Fitting an antibody to a ClpX-type ZB domain

The chemical problem at this site was how to grip a surface made largely of loops. Loops expose backbone groups that give up water only reluctantly, and here they lay among acidic side chains, aromatic rings and a partly hydrophobic helix. The target was a ClpX-type ZB domain-containing protein, possibly just one domain of it, and the binder was an antibody Fv. Nothing was measured in a laboratory: the structures and binding effects are all computed predictions.

Target sequence: MKTNNEEGCGLCNATWGEYHRDIEGEDMFFCCNICADIFQNMVEEVKKRTGWNTIDRVELHGNYSSGRECTAYSGSNQFKYYFRTYGDGRMMKFEER

Starting antibody: VH: EVKLVESGGGLGQPGGSLRLSCATSGFTFDDYVMNWARQPPGKALEWLGFIGSVVHGYTTEYSASVKGRFTISRDNSQGILYLQMNTLRAEDSATYYCARLNGSALDYWGQGTSVTVSS VL: DVLMTQTPLSLPVSLGDQASISCRFSQSSLRPRRKRPVEWYLQKSGQSPKLLIYKSSNRASGVPDRFSGSGSGTDFTLKISRVEAEDLGVYYCFQSTTIPFTFGGGTKLEIK

Here is the predicted structure of the unmutated complex.
Amino acid sequence: MKTNNEEGCGLCNATWGEYHRDIEGEDMFFCCNICADIFQNMVEEVKKRTGWNTIDRVELHGNYSSGRECTAYSGSNQFKYYFRTYGDGRMMKFEER
Amino acid sequence: EVKLVESGGGLGQPGGSLRLSCATSGFTFDDYVMNWARQPPGKALEWLGFIGSVVHGYTTEYSASVKGRFTISRDNSQGILYLQMNTLRAEDSATYYCARLNGSALDYWGQGTSVTVSS
Amino acid sequence: DVLMTQTPLSLPVSLGDQASISCRFSQSSLRPRRKRPVEWYLQKSGQSPKLLIYKSSNRASGVPDRFSGSGSGTDFTLKISRVEAEDLGVYYCFQSTTIPFTFGGGTKLEIK
């Protein structure tokens, strides 16, 4: 999966750390396992709500405490949403936009 | 309006201690990795260390020049970053800055606080 | 530790000149899975550093378009297309990819 955080952690765009995880068939970098968990939980929720088989790209804006405004893409389809998690990565809020 | 304000600088004695504070406002402190850097008069900037955000478990990392002598801590309820400086040396004389890490960048810096360690 | 070498150490210019500042990483620092981007800061006399460029090529908010960053791998460049008086000061490159984080040694941009 591609994001607008191309040179950093897939969730927070930080550049230190060495964590990697396979998400949507691609090896993605994260600064830590918690950022990877948050990202993966978000992906699963998008798939659940949209019924999409795959997600090609996600654009994320925001941070942990205020939440993130996002757009996910699958082919020509898009899905706009907001999400926020607890510190352990569990979904706290997810709102379609 | 993100603000960072250092305080606690002054004169120190070799082998003594000082504690610096960085008061923050205008952002959610707990979300950010926070850093200390210093600059001796007329010299280059030197990164000293950081303390991680909530998702990083508040881990600390230090440059070799200060490791074992300096300790970074944070008060998340008040939004204050600290630098405890022990076993002071003359080469610790510098302006000390706190800075917020956003992605890869130190995007906001304080004005600095001066530390002079007498020789 | 990642060593960052800036050149030149001092760059005397006339107003309106183009300026170019180089930052080079030590060759012993390899990251096979990720790029190693660079930030650029300007520190004017008597002030704290200010972010100019993040992730090698992106201008920070309020930074004029006469500033541009480029580079990849181990070699990075900051360019100023037409130097103005407000651009004078010391420029630093910075990396936050490998702990410990490191600054370059600085480049002083000054009037001839």

Residues are numbered sequentially along each chain, and the antibody's are labelled heavy or light. At the outset, the light chain faced the target's loop around Thr15 and nearby acidic residues, while the heavy chain reached Tyr64 and Ser65. Both touched Trp16. A script chose the replacements, and each step was compared with the working design, the best up to that point.

Step 1. Heavy Ser104 to Val, in CDR-H3, left predicted binding essentially unchanged. Both side chains rested against the target's Thr15, which suggests that this contact did not need a hydroxyl. Elsewhere, light Thr97 gained a backbone hydrogen bond to target Gly17, while losses included the salt bridge from light Arg31 to target Glu18. Serine stayed.

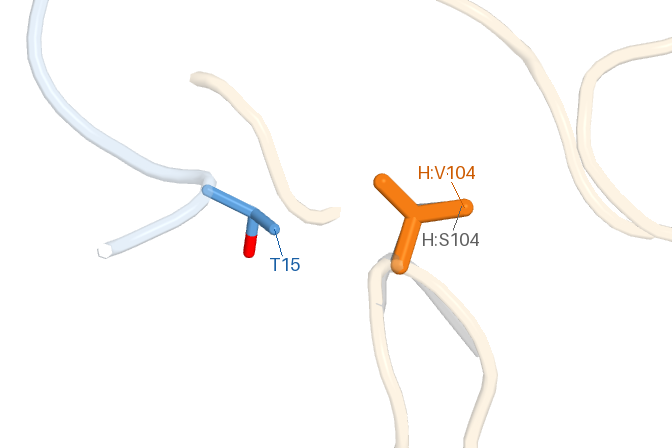
Heavy Ser104 to Val beside target Thr15, with the old binder laid onto the new pose and, as in all close-ups, the old side chain gray, the new one orange and target residues blue. These views use one predicted model apiece and draw its polar contacts as dashes; some don't hold up in repeat predictions, and the text doesn't count them.

Step 2. Heavy Asp31 to Arg, in CDR-H1, sharply reduced predicted binding. The aspartate had lain against the target's Ser65, hydrogen bonding to its side chain and backbone. The variant could not be placed reliably, so its contacts were unknown. A long, positive side chain may have been unable to serve such a close polar contact, and the replacement was dropped.

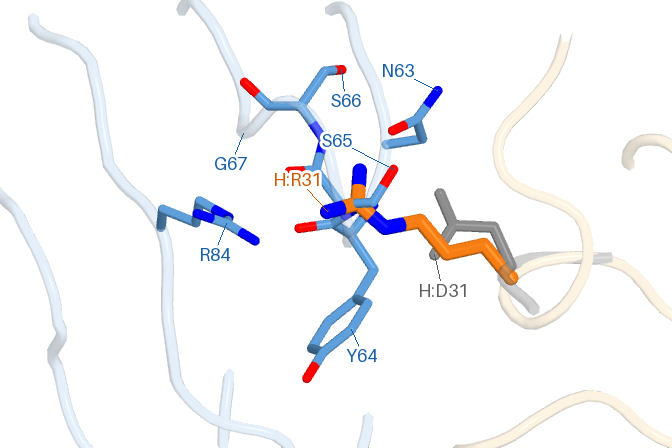
Heavy Asp31 to Arg near target Asn63, Tyr64, Ser65 and Arg84, with the variant laid onto the earlier design's pose.

Step 3. With light Arg34 to Lys, in CDR-L1, the variant scored below the working design. Arginine had hydrogen bonded to the target backbone at Thr15 and Gly17, formed a salt bridge with Glu18 and leaned on Phe29. The lysine variant gave no trustworthy pose. Lysine retains the charge, so the missing ingredient was probably the flat guanidinium group, which donates hydrogen bonds in several directions. Arginine was retained.

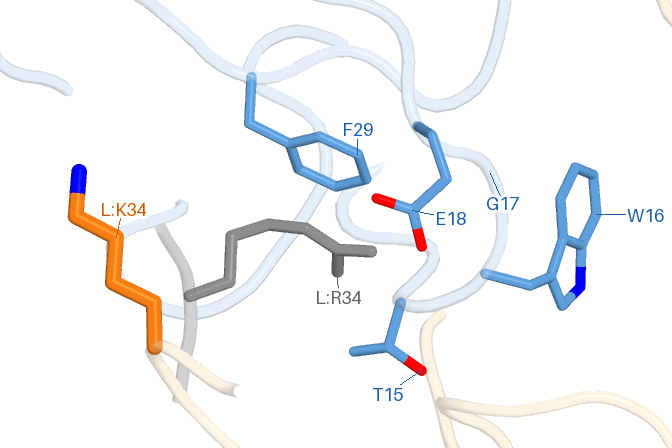
Light Arg34 to Lys near target Thr15, Gly17, Glu18 and Phe29, with the variant laid onto the earlier design's pose.

Step 4. Heavy Val33 to Asp, in CDR-H1, greatly improved predicted binding. Valine had only grazed the target's Trp16, whereas aspartate lay against it and formed a hydrogen bond. Tryptophan is mostly hydrophobic, but its ring NH is a donor, and a carboxylate plausibly supplied the acceptor it lacked. Heavy His56 also gained contact with target Cys31, and light Thr97 a hydrogen bond to target Thr15. This became the working design.

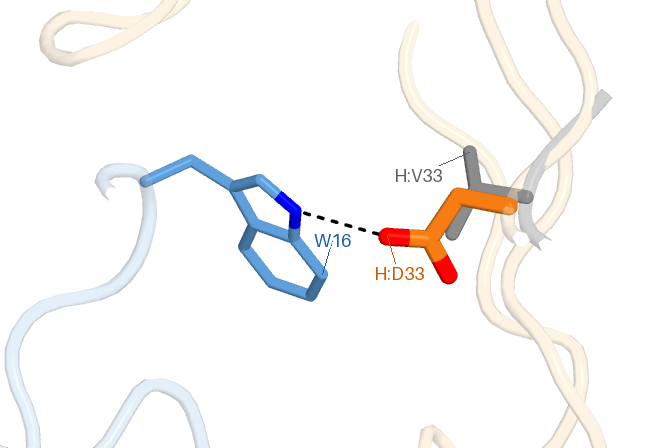
Heavy Val33 to Asp beside target Trp16.

Step 5. Heavy Ser53 to Gln, in CDR-H2, scored above the working design. Serine had made no consistent contact, and the longer glutamine just brushed the target's Cys12. Nearby, heavy Val55 gained contact with Cys35 in the target's helix. The benefit may have come from a better seated loop, since glutamine's own contact explained little. It was carried forward.

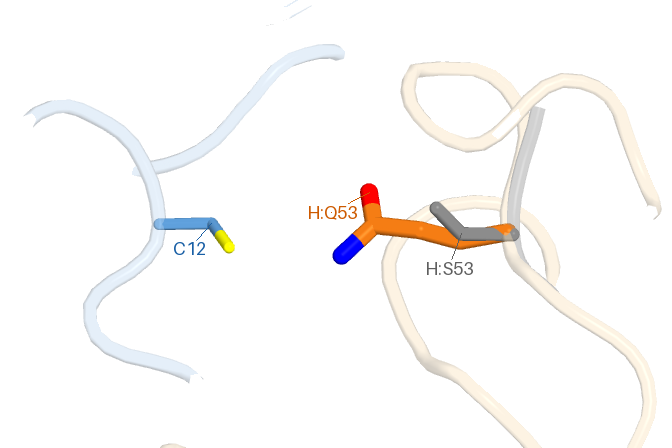
Heavy Ser53 to Gln beside target Cys12.

Step 6. Light Thr97 to Asn and light Phe101 to Gln, made together in CDR-L3, had no appreciable effect on predicted binding. Asparagine preserved threonine's hydrogen bond to the target's Thr15 but not its packing, and glutamine hardly reached Trp16, where phenylalanine had rested. New contacts, including a salt bridge from light Arg34 to target Glu18, may have compensated. Neither replacement was kept.

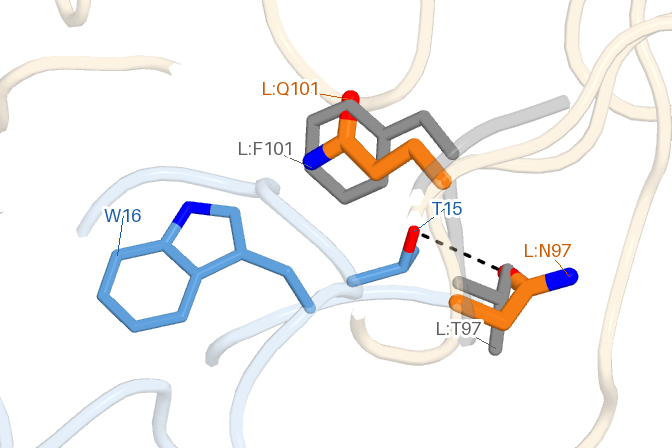
Light Thr97 to Asn and light Phe101 to Gln beside target Thr15 and Trp16.

Step 7. Predicted binding was reduced by heavy Phe50 to Ile, in CDR-H2. Isoleucine still met the target's Trp16, as phenylalanine had. However, heavy His56 lost its contact with that tryptophan, heavy Val55 left target Ile38, and light Lys35 lost a salt bridge to target Glu7. The cost may therefore have come from disturbed neighbours. Phenylalanine remained.

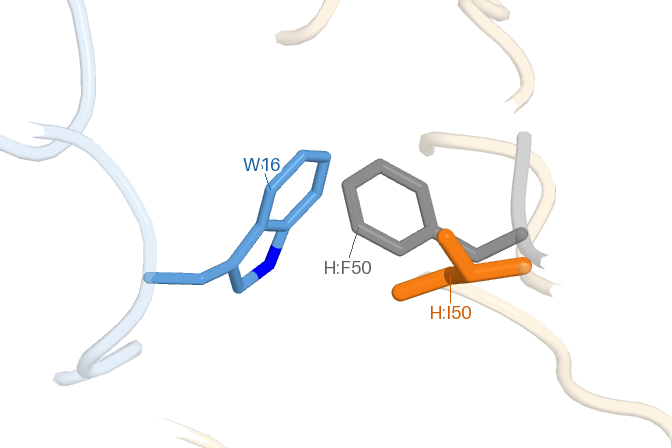
Heavy Phe50 to Ile beside target Trp16.

Step 8. Heavy Val55 to Thr, in CDR-H2, scored about level with the working design. Valine had touched the target's Cys35, Ile38 and Tyr64, and threonine held on to Ile38 and Tyr64. The side chains have nearly the same shape, which probably explains the tolerance, and the hydroxyl found no hydrogen bond partner on the target. Valine stayed.

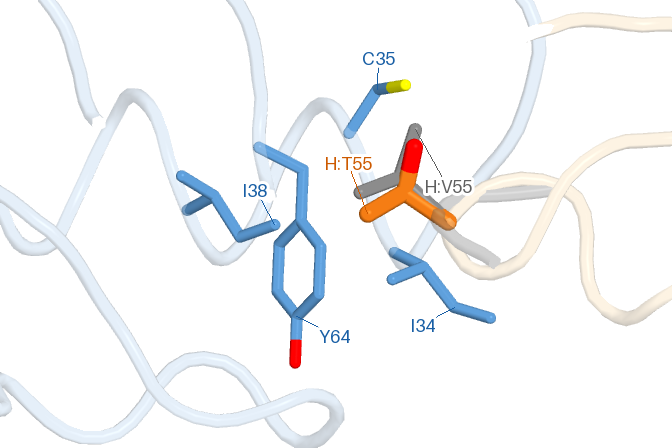
Heavy Val55 to Thr among target Ile34, Cys35, Ile38 and Tyr64.

Step 9. Light Ser96 to Tyr, in CDR-L3, scored far below the working design. Serine had hydrogen bonded to the target's Thr15 through both its side chain and its backbone, and its backbone had also paired with that of Trp16. Of these bonds, tyrosine kept only the backbone one to Thr15, and heavy Ser104 and light Pro37 lost touch with that threonine. The ring was probably too bulky for so close an approach, and it was discarded.

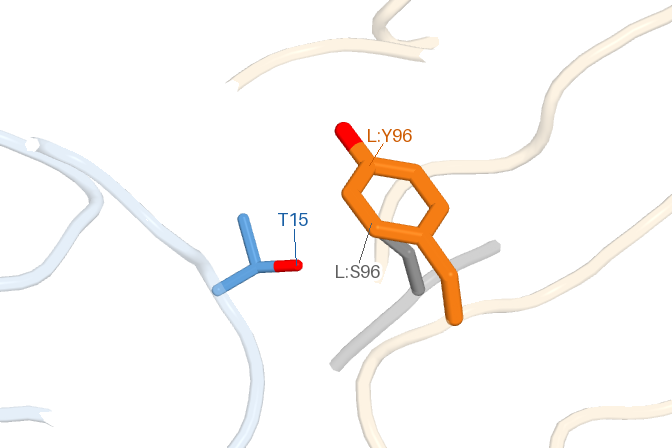
Light Ser96 to Tyr beside target Thr15.

Step 10. Combining heavy Gly57 to Leu in CDR-H2 with heavy Leu101 to Pro in CDR-H3 greatly reduced predicted binding. Leucine settled against the target's Ile34, which glycine had only skimmed, while proline gave up a faint contact with Trp16. Heavy Val55 also came away from target Cys35 and Ile38. Removing a glycine or introducing a proline can each reshape a loop, so the blame could not be assigned. Both were dropped.

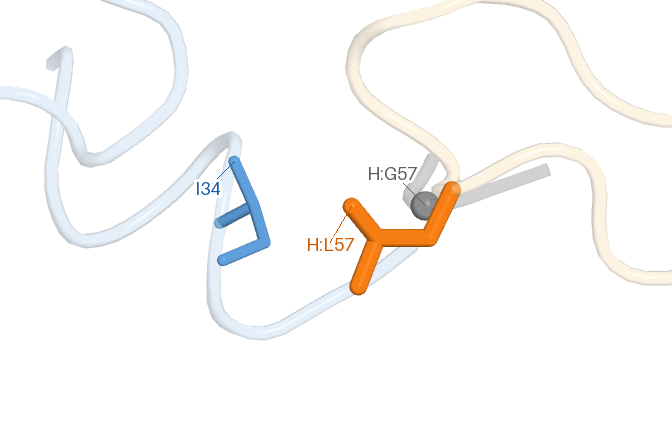
Heavy Gly57 to Leu beside target Ile34.

Step 11. After heavy Asp31 to Ser, predicted binding was about the same. Like aspartate, serine hydrogen bonded to the side chain and backbone of the target's Ser65, and it added a bond to Asn63. Set beside the arginine in step 2, this suggested that a short hydrogen bonding group mattered more here than negative charge. The working design kept aspartate.

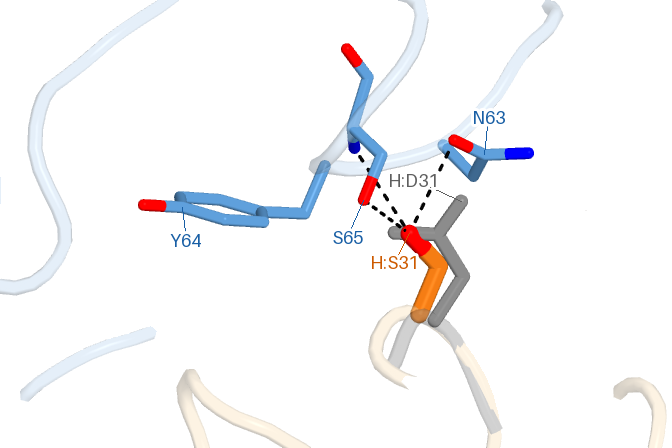
Heavy Asp31 to Ser beside target Asn63, Tyr64 and Ser65.

Step 12. Light Phe101 to Ile left predicted binding much as it was. Phenylalanine had lain against the target's Trp16, whereas isoleucine made no lasting contact with the target. Light Arg33 meanwhile gained a hydrogen bond to target His20. As in step 6, this aromatic contact appeared dispensable, but removing it brought no advantage, and phenylalanine stayed.

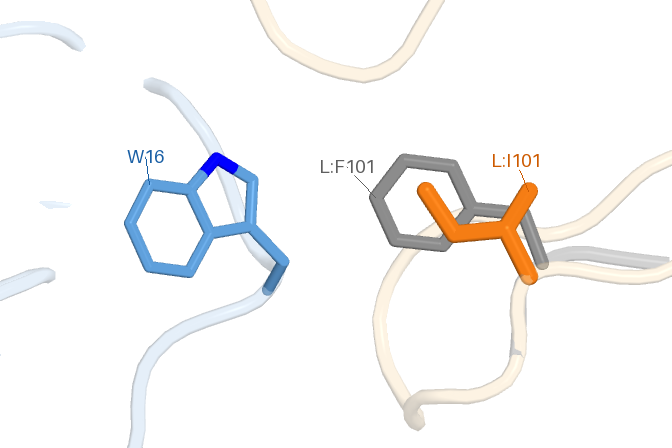
Light Phe101 to Ile beside target Trp16.

Step 13. Heavy Asp33 to Val, restoring the starting residue, caused a large reduction in predicted binding. The hydrogen bond to the target's Trp16 disappeared, and valine again made only glancing contact. Heavy His56 lost target Cys31, and heavy Val55 lost target Ile38. This mirrored step 4, now with heavy Gln53 present, and supported the aspartate's role as an anchor. It was retained.

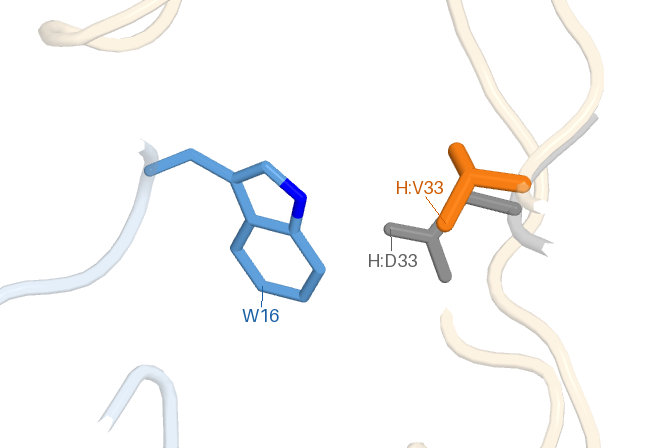
Heavy Asp33 to Val beside target Trp16.

Step 14. Heavy Phe50 to Val scored roughly the same as the working design. Valine maintained contact with the target's Trp16, and heavy Glu61 joined in, although light Ser96 lost its backbone bond to that residue. An aromatic ring thus seemed unnecessary here. The contacts did not clearly explain why valine was tolerated when the similar isoleucine was not. Phenylalanine was kept.

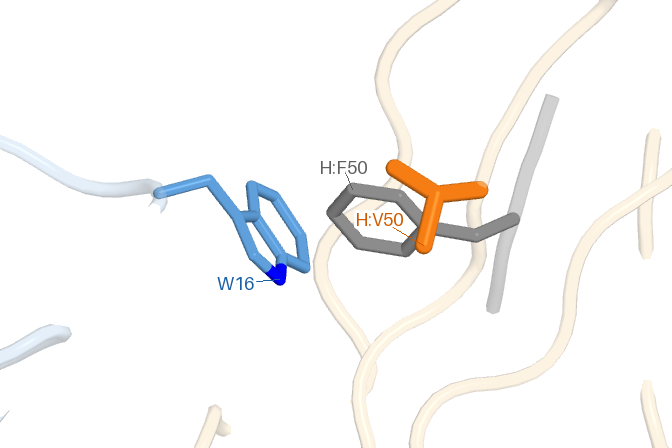
Heavy Phe50 to Val beside target Trp16.

Step 15. Heavy Val55 to Tyr together with heavy Gly57 to Arg improved predicted binding. Tyrosine kept valine's contacts with the target's Cys35, Ile38 and Tyr64, extended to Leu11 and Ile34, and hydrogen bonded to Thr85. Arginine lay against Ile34, where glycine had hardly reached. A large ring with a polar tip plausibly suited this hydrophobic patch and its rim, though neither replacement was tested alone. Both entered the working design, despite the loss of some light chain contacts.

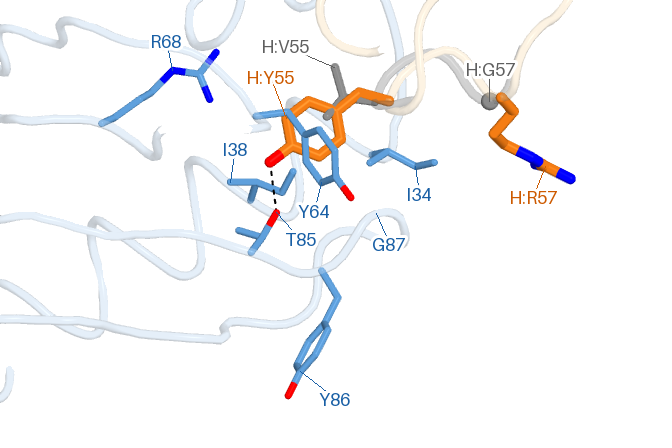
Heavy Val55 to Tyr and heavy Gly57 to Arg among target Ile34, Ile38, Tyr64 and Thr85.

Step 16. The pairing of heavy Thr28 to Asn in CDR-H1 with heavy Gly103 to Asn in CDR-H3 scored below the working design. Heavy Asn28 added a hydrogen bond to threonine's contact with the target's Ser65. Heavy Asn103 pressed against target Asn13, where glycine had lightly skirted Asn13 through Thr15, and light Lys55 lost its hydrogen bond to Asn13. Crowding there was possible, but the effects could not be separated. Neither was adopted.

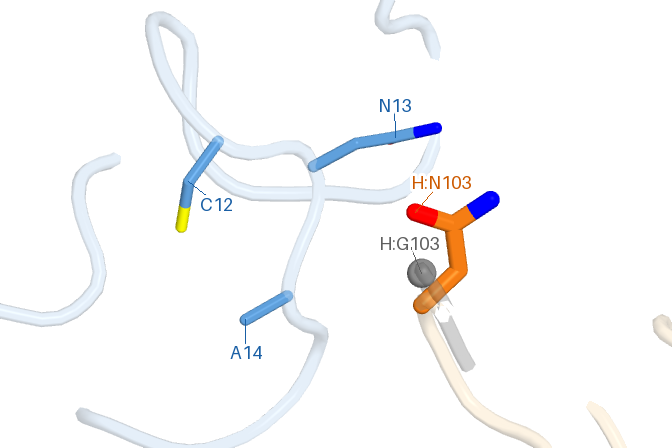
Heavy Gly103 to Asn beside target Cys12, Asn13 and Ala14.

Step 17. With heavy Thr28 to Ala, predicted binding was practically unchanged. Threonine had rested on the target's Ser65, and the shorter alanine scarcely reached it. No other contacts shifted, suggesting that this edge of the interface contributed little. Threonine stayed.

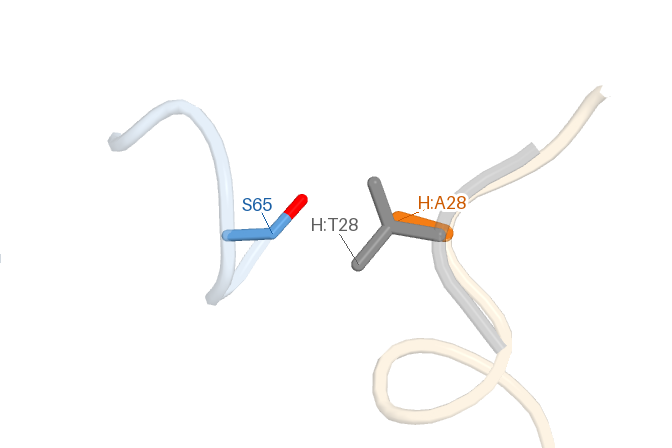
Heavy Thr28 to Ala beside target Ser65.

Step 18. Light Pro37 to Leu in CDR-L1, with light Phe101 to Met, made no clear difference to predicted binding. Proline had brushed the target's Glu7 and Thr15, and leucine sat against Glu7. Methionine took over phenylalanine's contact with Trp16. Light Lys35 regained its salt bridge to target Glu7 as light Arg31 lost its own to Glu18, perhaps an even trade. Neither replacement was carried forward.

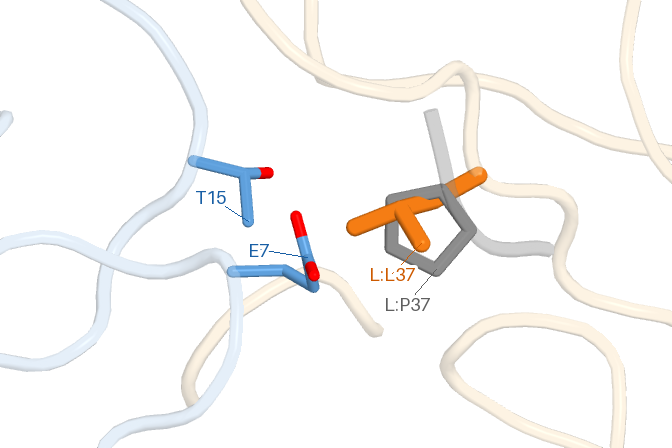
Light Pro37 to Leu beside target Glu7 and Thr15.

The best design overall came from step 15 and carried heavy Asp33, Gln53, Tyr55 and Arg57, with the light chain unaltered. Its interface was modelled with confidence, and its predicted binding was greatly improved over the start.

Final antibody: VH: EVKLVESGGGLGQPGGSLRLSCATSGFTFDDYDMNWARQPPGKALEWLGFIGQVYHRYTTEYSASVKGRFTISRDNSQGILYLQMNTLRAEDSATYYCARLNGSALDYWGQGTSVTVSS VL: DVLMTQTPLSLPVSLGDQASISCRFSQSSLRPRRKRPVEWYLQKSGQSPKLLIYKSSNRASGVPDRFSGSGSGTDFTLKISRVEAEDLGVYYCFQSTTIPFTFGGGTKLEIK

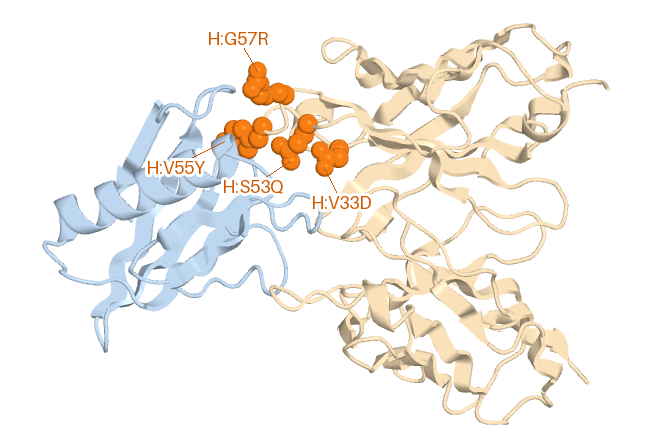
The whole final complex, with the target pale blue, the binder pale orange and the side chains that differ from the start as orange spheres.

For this target, the predictions favored precise hydrogen bonding to the loop from Thr15 to Gly17. That meant aspartate at heavy 33 for Trp16, a small hydroxyl side chain at light 96 for Thr15, and arginine at light 34 for the exposed backbone. Across the site, they favored a short polar residue at heavy 31 for the target's Ser65, glutamine at heavy 53, and the pair of heavy Tyr55 and Arg57 against the target's helix. Phenylalanine or valine served at heavy 50, while heavy 28, heavy 104 and light 101 accepted the single replacements tried.

The predictions argued against valine at heavy 33, tyrosine at light 96, arginine at heavy 31, lysine at light 34 and isoleucine at heavy 50. They also disfavored heavy Leu57 with Pro101, and heavy Asn28 with Asn103, although only as pairs. On the whole, they favored short side chains where the antibody met the target's loops most closely, and larger ones over the hydrophobic patch at its helix.